Redesigning a minibinder against an HxlR family transcriptional regulator

The target was an HxlR family transcriptional regulator from Bacteroidota, possibly a single domain of it.

Target sequence: MPVVIACRQNMIAIQDTLDVISGKWRIPIIVCLTMRPELSFTELKEELVYISAKVLSAELRFMEENNLVSREVKKTTTLTVKYSLTAYGRTLERLLFSLMDWGLTHRVQITGKQALEVSNEDYINALRANLPPVVPGIV

Starting minibinder: RSLLDDPDERFAYGYDLFVDARELVERAMAPLDDAGDDGPAGRAIRAALRAFMEEAEEDFREIFREWLEVNYGPDR

Here is the predicted structure of the unmutated complex.
Amino acid sequence: MPVVIACRQNMIAIQDTLDVISGKWRIPIIVCLTMRPELSFTELKEELVYISAKVLSAELRFMEENNLVSREVKKTTTLTVKYSLTAYGRTLERLLFSLMDWGLTHRVQITGKQALEVSNEDYINALRANLPPVVPGIV
Amino acid sequence: RSLLDDPDERFAYGYDLFVDARELVERAMAPLDDAGDDGPAGRAIRAALRAFMEEAEEDFREIFREWLEVNYGPDR
Repeated sequence: MPVVIACRQNMIAIQDTLDVISGKWRIPIIVCLTMRPELSFTELKEELVYISAKVLSAELRFMEENNLVSREVKKTTTLTVKYSLTAYGRTLERLLFSLMDWGLTHRVQITGKQALEVSNEDYINALRANLPPVVPGIV
Repeated sequence: RSLLDDPDERFAYGYDLFVDARELVERAMAPLDDAGDDGPAGRAIRAALRAFMEEAEEDFREIFREWLEVNYGPDR
């Protein structure tokens, strides 16, 4: 295949990616479901705070149609609908971090202001301090 | 004070650390689930891993809420 056809296919793929992650609420919804799997519509709306129910409903439908989110009816005491990222949807998690990292780097380039260097040690230490001990002999 | 003062920086690093912690716990939990270890030690380790994830979720939720306020709040 000529290189020109391959380049056009890559541009179409880039547009597909942008269509998936574009939109005011797309990324916040993905992050919310990364943080907490199996959330109801009401729980998602509460976590996202400023989103309208109409917008949240439309976003979840779009994500479900694109196999990023699964919708499950849980039959316990009452019928409850829960939303989760699919395995395919979880593949976006690292892409989103790469975008965030690039954006922070870009901000430094444009403003000339160094983003405060995060001591990953402080953040890692806080998370690791709460990590349960992997101890074979807890009495 | 000035470390992690930027909500976008806290969000990006918090997200990355949260994803790493989730994967670490998933890997630690899998052998316990496979072994079906319901003895006192196995129950204690699983409870500790769940408690760690609950704390990690709560910590990152605070970061996420702050980020939402800055970027999606009424003044945006």

Every complex described here was modelled, and every binding outcome is a prediction rather than a measurement.

The interface after the first step, p.Phe11Lys/p.Phe64Trp, was plausibly far less stable, and the starting design remained the incumbent. Binder Phe11, in the first helix, had lain against target Val31 and Met100, and Phe64, in the second, against target Pro28, Val31, Cys32, Met35 and Leu48. The variant could not be placed reliably. Charge on one greasy patch, extra bulk on the other, or both could have been responsible.

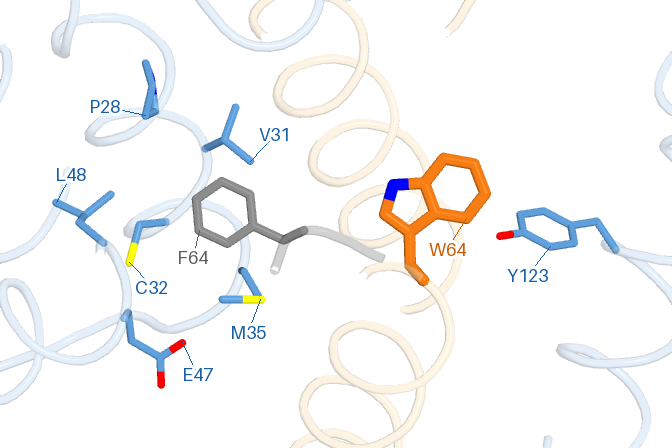
Binder p.Phe64Trp overlaid on the earlier pose near target Pro28, Val31, Cys32 and Met35, with the old side chain gray, the new orange and target residues blue. Each close-up shows one of several predicted models, with close polar atoms joined by dashes; a bond that most other predictions lack is treated as absent in the text.

Computed for p.Ala48Gly/p.Arg65Leu: much weaker binding, with no convincing pose. In the second helix, Ala48 had touched target Pro132 and Arg65 had formed a salt bridge with target Glu47. Leucine cannot pair with a carboxylate, and glycine tends to loosen a helix, so either was suspect.

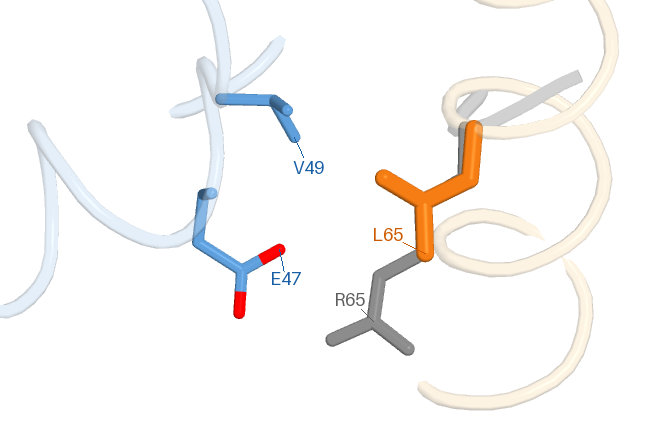
Binder p.Arg65Leu overlaid on the earlier pose near target Glu47 and Val49.

The short version for p.Asp16Glu/p.Glu57Arg: better predicted binding, and a new incumbent. Binder Glu16 kept the aspartate's packing on target Phe97. Position 57, formerly at the fringe, now hydrogen-bonded to the backbone of target Met35 and lay along Arg36. That brought like charges together, but binder Glu54 gained a salt bridge to Arg36, perhaps compensating.

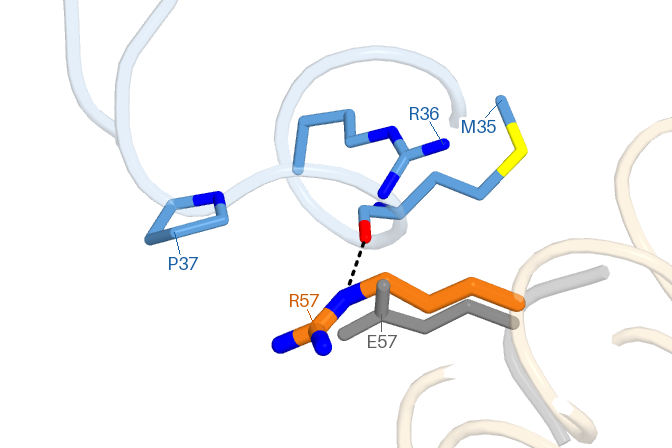
Binder p.Glu57Arg beside target Met35, Arg36 and Pro37.

After p.Asp6Arg/p.Glu69Gln, the interface was plausibly as stable as before, and the incumbent stayed. Position 6, in the binder's opening loop, lost its salt bridge to target Arg107, while Gln69 preserved the hydrogen bond to target Tyr50 with less packing. Neither that bridge nor the charge at 69 seemed essential.

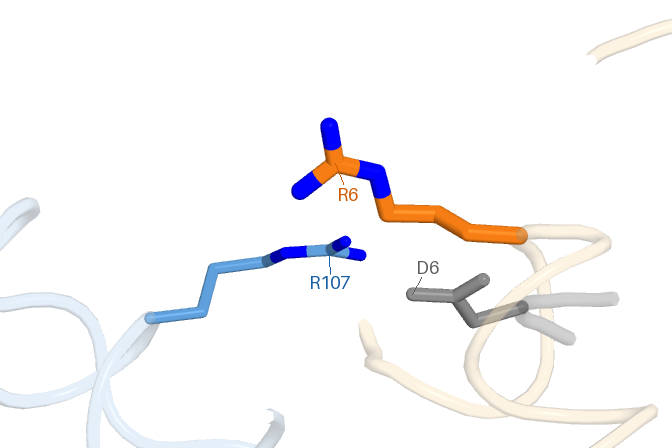
Binder p.Asp6Arg near target Arg107.

For p.Tyr15Met/p.Ala48Ile/p.Pro74Val, the computation gave weaker binding, so the incumbent stood. Binder Met15 retained target Val31, Leu96 and Met100 but gave up the tyrosine's contacts with Thr34, Glu93 and Phe97, suggesting that a ring covered this broad patch better. Ile48 still met target Pro132, whereas Val74 lost the proline's packing on target Tyr50.

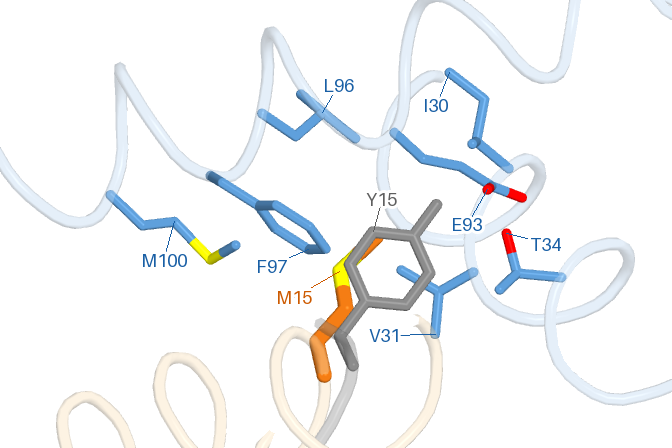
Binder p.Tyr15Met among target Val31, Thr34, Leu96, Phe97 and Met100.

In short, p.Glu23Gln/p.Ile45Arg/p.Tyr72Arg was predicted to bind worse and was dropped. Neutralizing binder position 23 removed its salt bridge to target Arg94, and binder Asp20 lost its own. Arg72 kept the tyrosine's contacts with target Lys24 and Trp25 but not Pro28. Arg45 only grazed target Val134, where isoleucine had made no lasting contact.

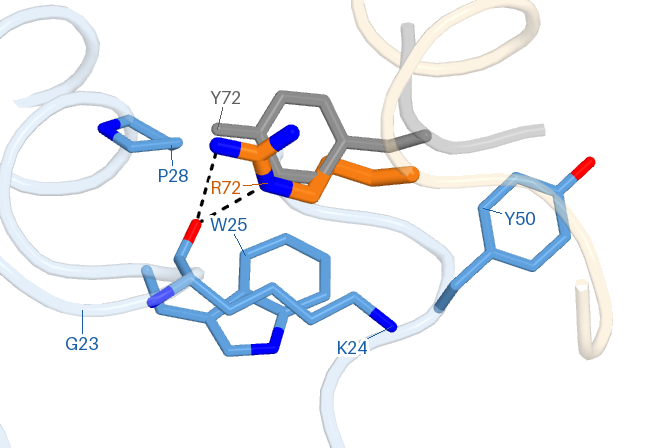
Binder p.Tyr72Arg near target Lys24, Trp25 and Pro28.

The interface after p.Glu23Tyr/p.Tyr72Ala was plausibly less stable than the incumbent's. Binder Tyr23 traded the Arg94 salt bridge for a hydrogen bond to target Glu93. Ala72 still touched target Trp25 and bonded to Lys24 through its own backbone, but could not reach Pro28. The same two positions had changed again, so their costs remained entangled.

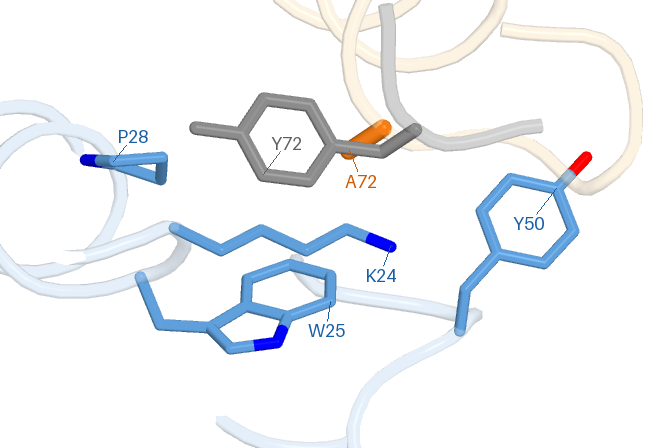
Binder p.Tyr72Ala near target Lys24, Trp25 and Pro28.

Computed for p.Asp5Glu/p.Asp20Glu/p.Trp67Tyr: essentially unaltered binding, and no change of incumbent. Binder position 5 stayed clear of the target, Glu20 lost the aspartate's salt bridge to target Arg94, and Tyr67 lost the tryptophan's packing on target Pro28. New packing by binder Leu4 and Ala12 may have offset those losses.

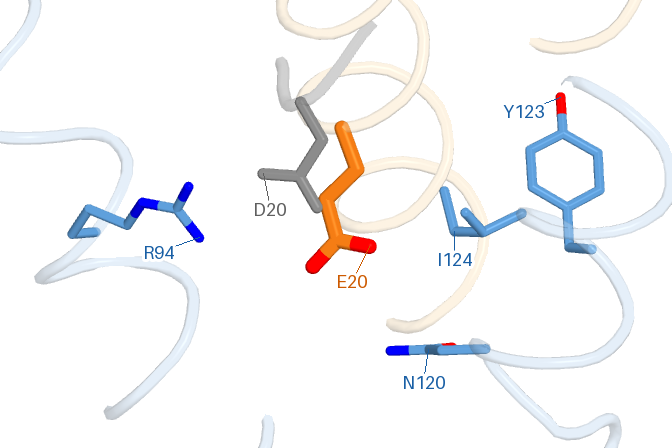
Binder p.Asp20Glu near target Arg94 and Asn120.

The short version for p.Phe11Glu/p.Asp20Asn: far worse predicted binding, without a dependable pose. Since binder Asp20's bridge to target Arg94 had just proved expendable, I suspected the charge placed against target Val31 and Met100, although losing the acid at 20 altogether could also have mattered.

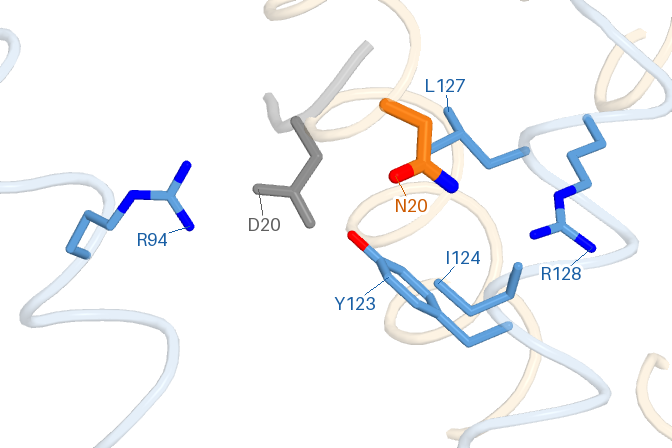
Binder p.Asp20Asn overlaid on the earlier pose near target Arg94 and Arg128.

With p.Tyr13Phe/p.Arg22Asn/p.Glu23Leu, the interface was plausibly less stable, and the incumbent held. Binder Phe13 lost the tyrosine's contact with target Val118. Asn22 and Leu23 merely brushed target Arg90, abandoning salt bridges to Glu93 and Arg94 respectively. This charged stretch of the target apparently preferred charged partners on the binder's first helix.

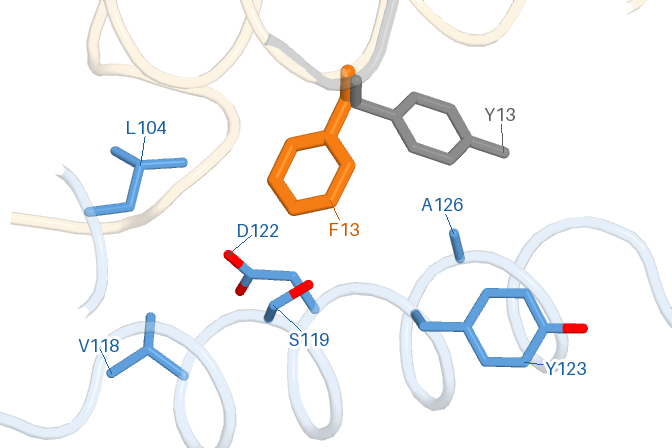
Binder p.Tyr13Phe near target Val118 and Tyr123.

Computed for p.Leu24Tyr/p.Ile45Arg: tighter binding, making this the incumbent. The contacts did not explain it. Neither leucine nor tyrosine at binder position 24 engaged the target consistently, and Arg45 only skimmed target Val134.

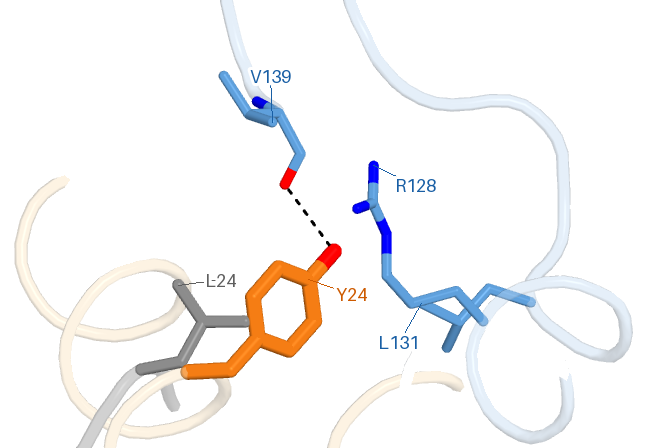
Binder p.Leu24Tyr near target Arg128, Leu131 and Val139.

The prediction for p.Asp8Ala/p.Phe64Glu was far worse binding, with no trustworthy pose. Alanine removed binder Asp8's salt bridge to target Arg107, and glutamate put a charge where Phe64 had covered target Pro28, Val31, Cys32 and Met35. Burying a carboxylate there should be costly, though this step did not isolate it.

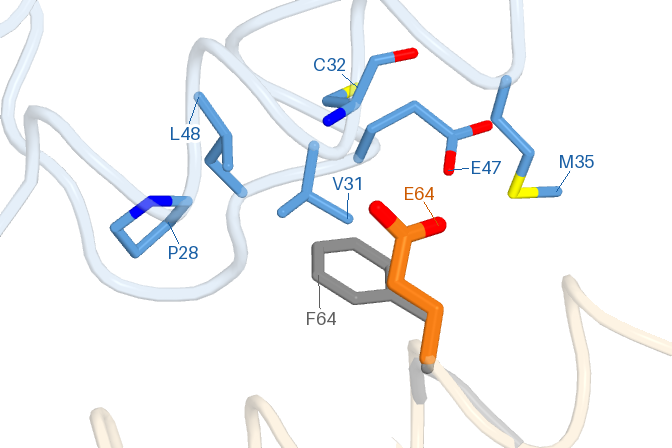
Binder p.Phe64Glu near target Pro28, Val31, Cys32 and Met35.

The interface after p.Ala56His/p.Phe60Asn was plausibly far less stable, and the model found no clear placement. Binder Ala56 had made no lasting contact, but Phe60 had rested on target Val31 and Met35. A small polar amide would cover them poorly, and histidine may have added crowding.

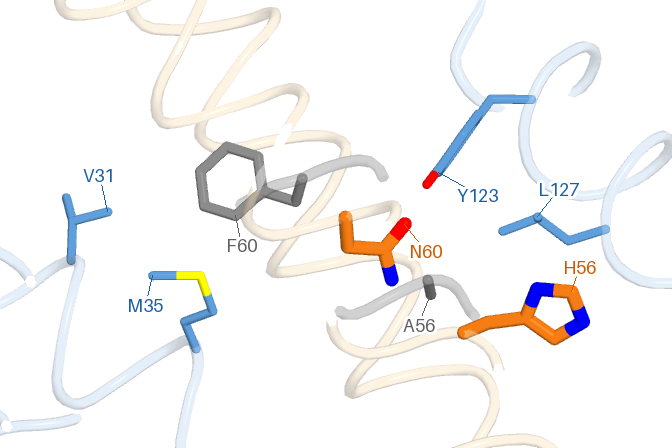
Binder p.Phe60Asn/p.Ala56His overlaid on the earlier pose near target Val31, Met35 and Leu127.

For p.Glu9Arg/p.Ala21Tyr/p.Pro31Ala, tighter binding was computed, and all three replacements entered the incumbent. Binder Arg9 kept the packing on target Leu104, added Tyr123, and hydrogen-bonded to Asn120 and the backbone of Val118 and Ser119, a job suited to a long chain tipped with donors. Tyr21 reached target Leu131 and Val134, which alanine had not, while Ala31 barely met target Val139. Binder Tyr13 also gained target Phe97 and a hydrogen bond to Asp101. No single replacement could be credited.

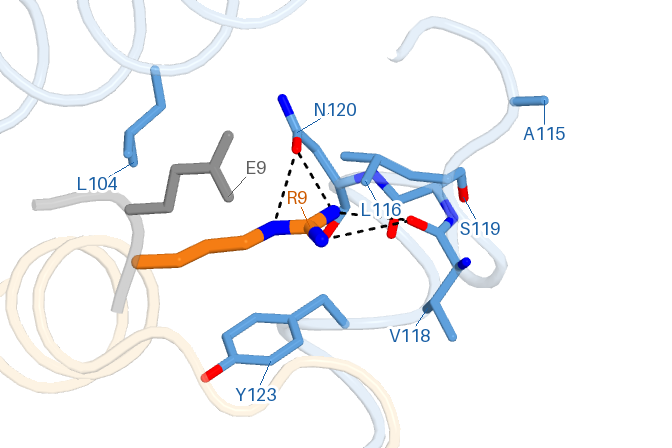
Binder p.Glu9Arg beside target Leu104, Val118, Ser119, Asn120 and Tyr123.

The short version for p.Phe18Leu/p.Ala31Gly: likely no change in predicted binding, so the incumbent stayed. Binder Leu18 packed on target Thr34 and Met35 as phenylalanine had, suggesting that a ring was unnecessary there. Gly31 surrendered only a glancing contact with target Val139.

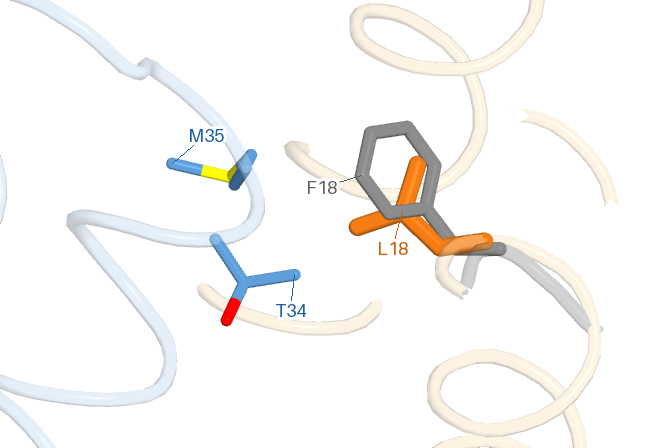
Binder p.Phe18Leu against target Thr34 and Met35.

After p.Arg10Ile/p.Tyr15Phe/p.Leu49Phe, the interface was plausibly far less stable, with no credible pose. Binder Arg10 had packed on target Tyr123 and bonded to it through its own backbone, Tyr15 had hydrogen-bonded to target Thr34, and Leu49 had touched target Ile138. The step added branching, removed a hydroxyl and added bulk at once, leaving the cause open.

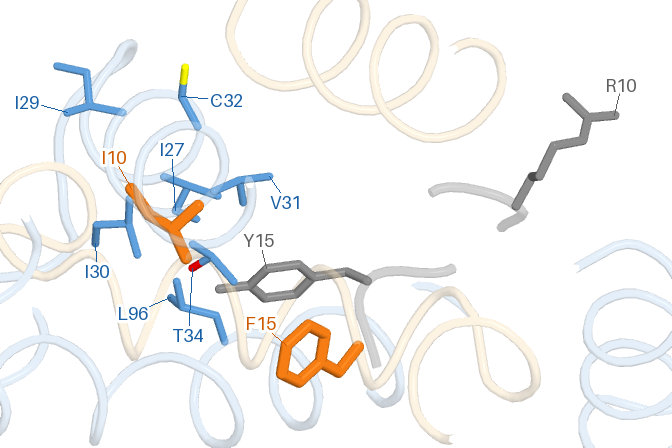
Binder p.Tyr15Phe/p.Arg10Ile overlaid on the earlier pose near target Val31, Thr34 and Leu96.

Computed for p.Arg22Leu/p.Pro74Phe: much weaker binding, again without a reliable pose. Binder Arg22 had bridged to target Glu93 despite nearby Arg90, and Pro74, in the closing loop, had packed on target Tyr50. Losing the ion pair or reshaping that loop could explain it, and both positions had figured in earlier setbacks.

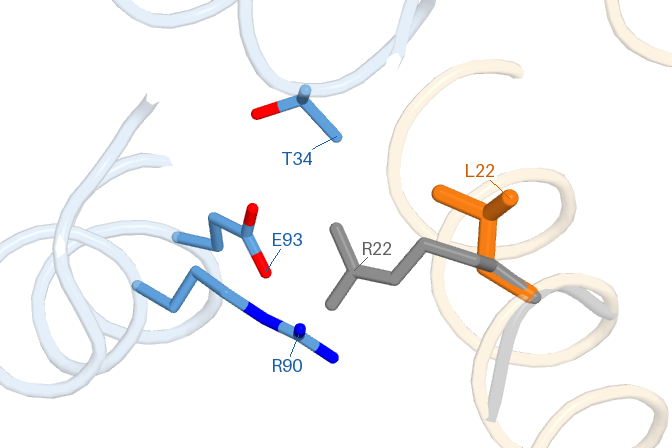
Binder p.Arg22Leu overlaid on the earlier pose near target Thr34, Arg90 and Glu93.

In brief, p.Arg9Asp/p.Tyr13Leu/p.Tyr24Leu/p.Arg57Ser was expected to bind far worse and could not be positioned with confidence. In the incumbent, binder Arg9 and Tyr13 both hydrogen-bonded to target Asn120 and packed on Tyr123, Tyr24 had come to bond to the backbone of target Val135, and Arg57 to that of Met35. The shorter replacements probably could not sustain those bonds.

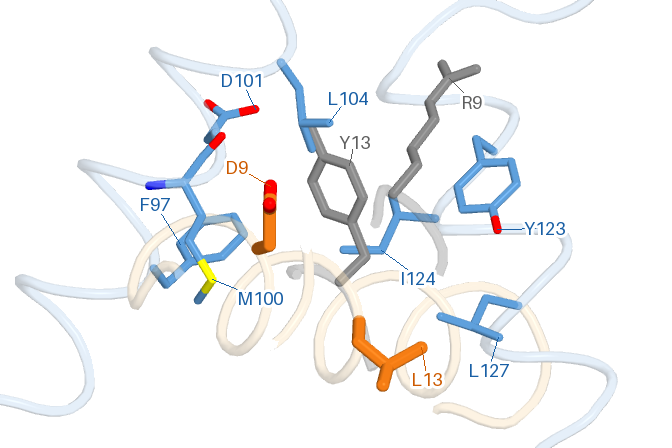
Binder p.Arg9Asp/p.Tyr13Leu overlaid on the earlier pose near target Phe97, Asp101, Leu104 and Tyr123.

The interface after p.Phe11Leu/p.Tyr15Phe/p.Leu17Gly/p.Tyr21Lys was plausibly more stable, and this became the incumbent. Binder Phe15 kept the packing on target Val31, Thr34, Glu93 and Met100, so the hydroxyl was dispensable here. Leu11 only brushed target Met100, while Gly17 and Lys21 largely withdrew from the target region around Leu127 and Leu131. Binder Tyr24 shifted onto target Pro132 and Pro133, and Arg27 bonded to the backbone of target Val139. The target's tail may have settled more favorably, but the replaced residues' own contacts did not explain the gain.

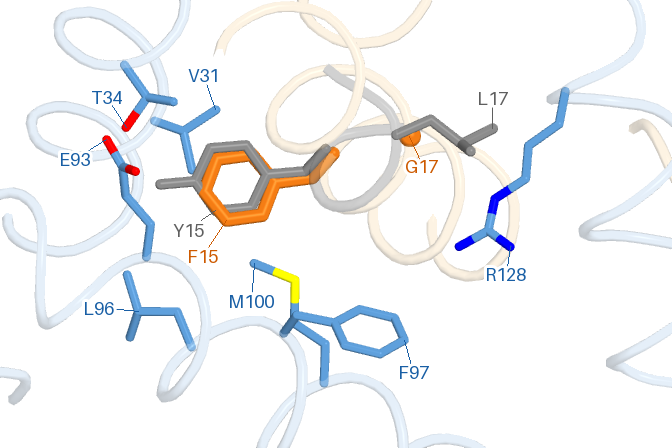
Binder p.Tyr15Phe/p.Leu17Gly near target Val31, Thr34, Glu93, Met100 and Arg128.

That design was the best overall, predicted to bind far better than the start through a confidently modelled interface. It carried p.Glu9Arg/p.Phe11Leu/p.Tyr15Phe/p.Asp16Glu/p.Leu17Gly/p.Ala21Lys/p.Leu24Tyr/p.Pro31Ala/p.Ile45Arg/p.Glu57Arg.

Final minibinder: RSLLDDPDRRLAYGFEGFVDKREYVERAMAALDDAGDDGPAGRARRAALRAFMEEAREDFREIFREWLEVNYGPDR

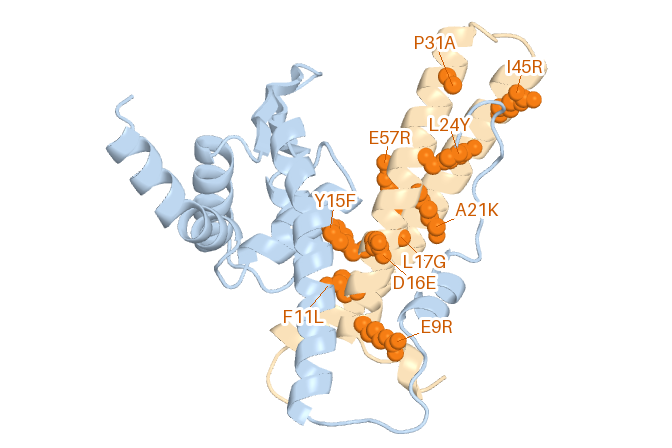
The final complex, with the target pale blue, the binder pale orange and side chains differing from the start as orange spheres.

The predictions favored nonpolar cover for the target surface formed by Pro28, Val31, Cys32, Met35 and Met100: phenylalanine at binder positions 60 and 64, an aromatic ring at 15, and phenylalanine or leucine at 11 and 18. At the edge they favored binder Tyr72 against target Lys24, Trp25 and Pro28, and Pro74 against target Tyr50. Long hydrogen-bonding side chains suited the rest, with binder Arg9 and Tyr13 around target Asn120 and Tyr123, Tyr24 along the target's tail, and Arg57 at the backbone of target Met35. The preferred designs also kept complementary charges, pairing binder Asp8, Arg22, Glu23 and Arg65 with target Arg107, Glu93, Arg94 and Glu47 respectively.

Because replacements always came in groups, these preferences remain inferences. The things to avoid appeared to be charge at binder position 11 or 64, tryptophan at 64, a small polar residue at 60, and removal of those ion pairs.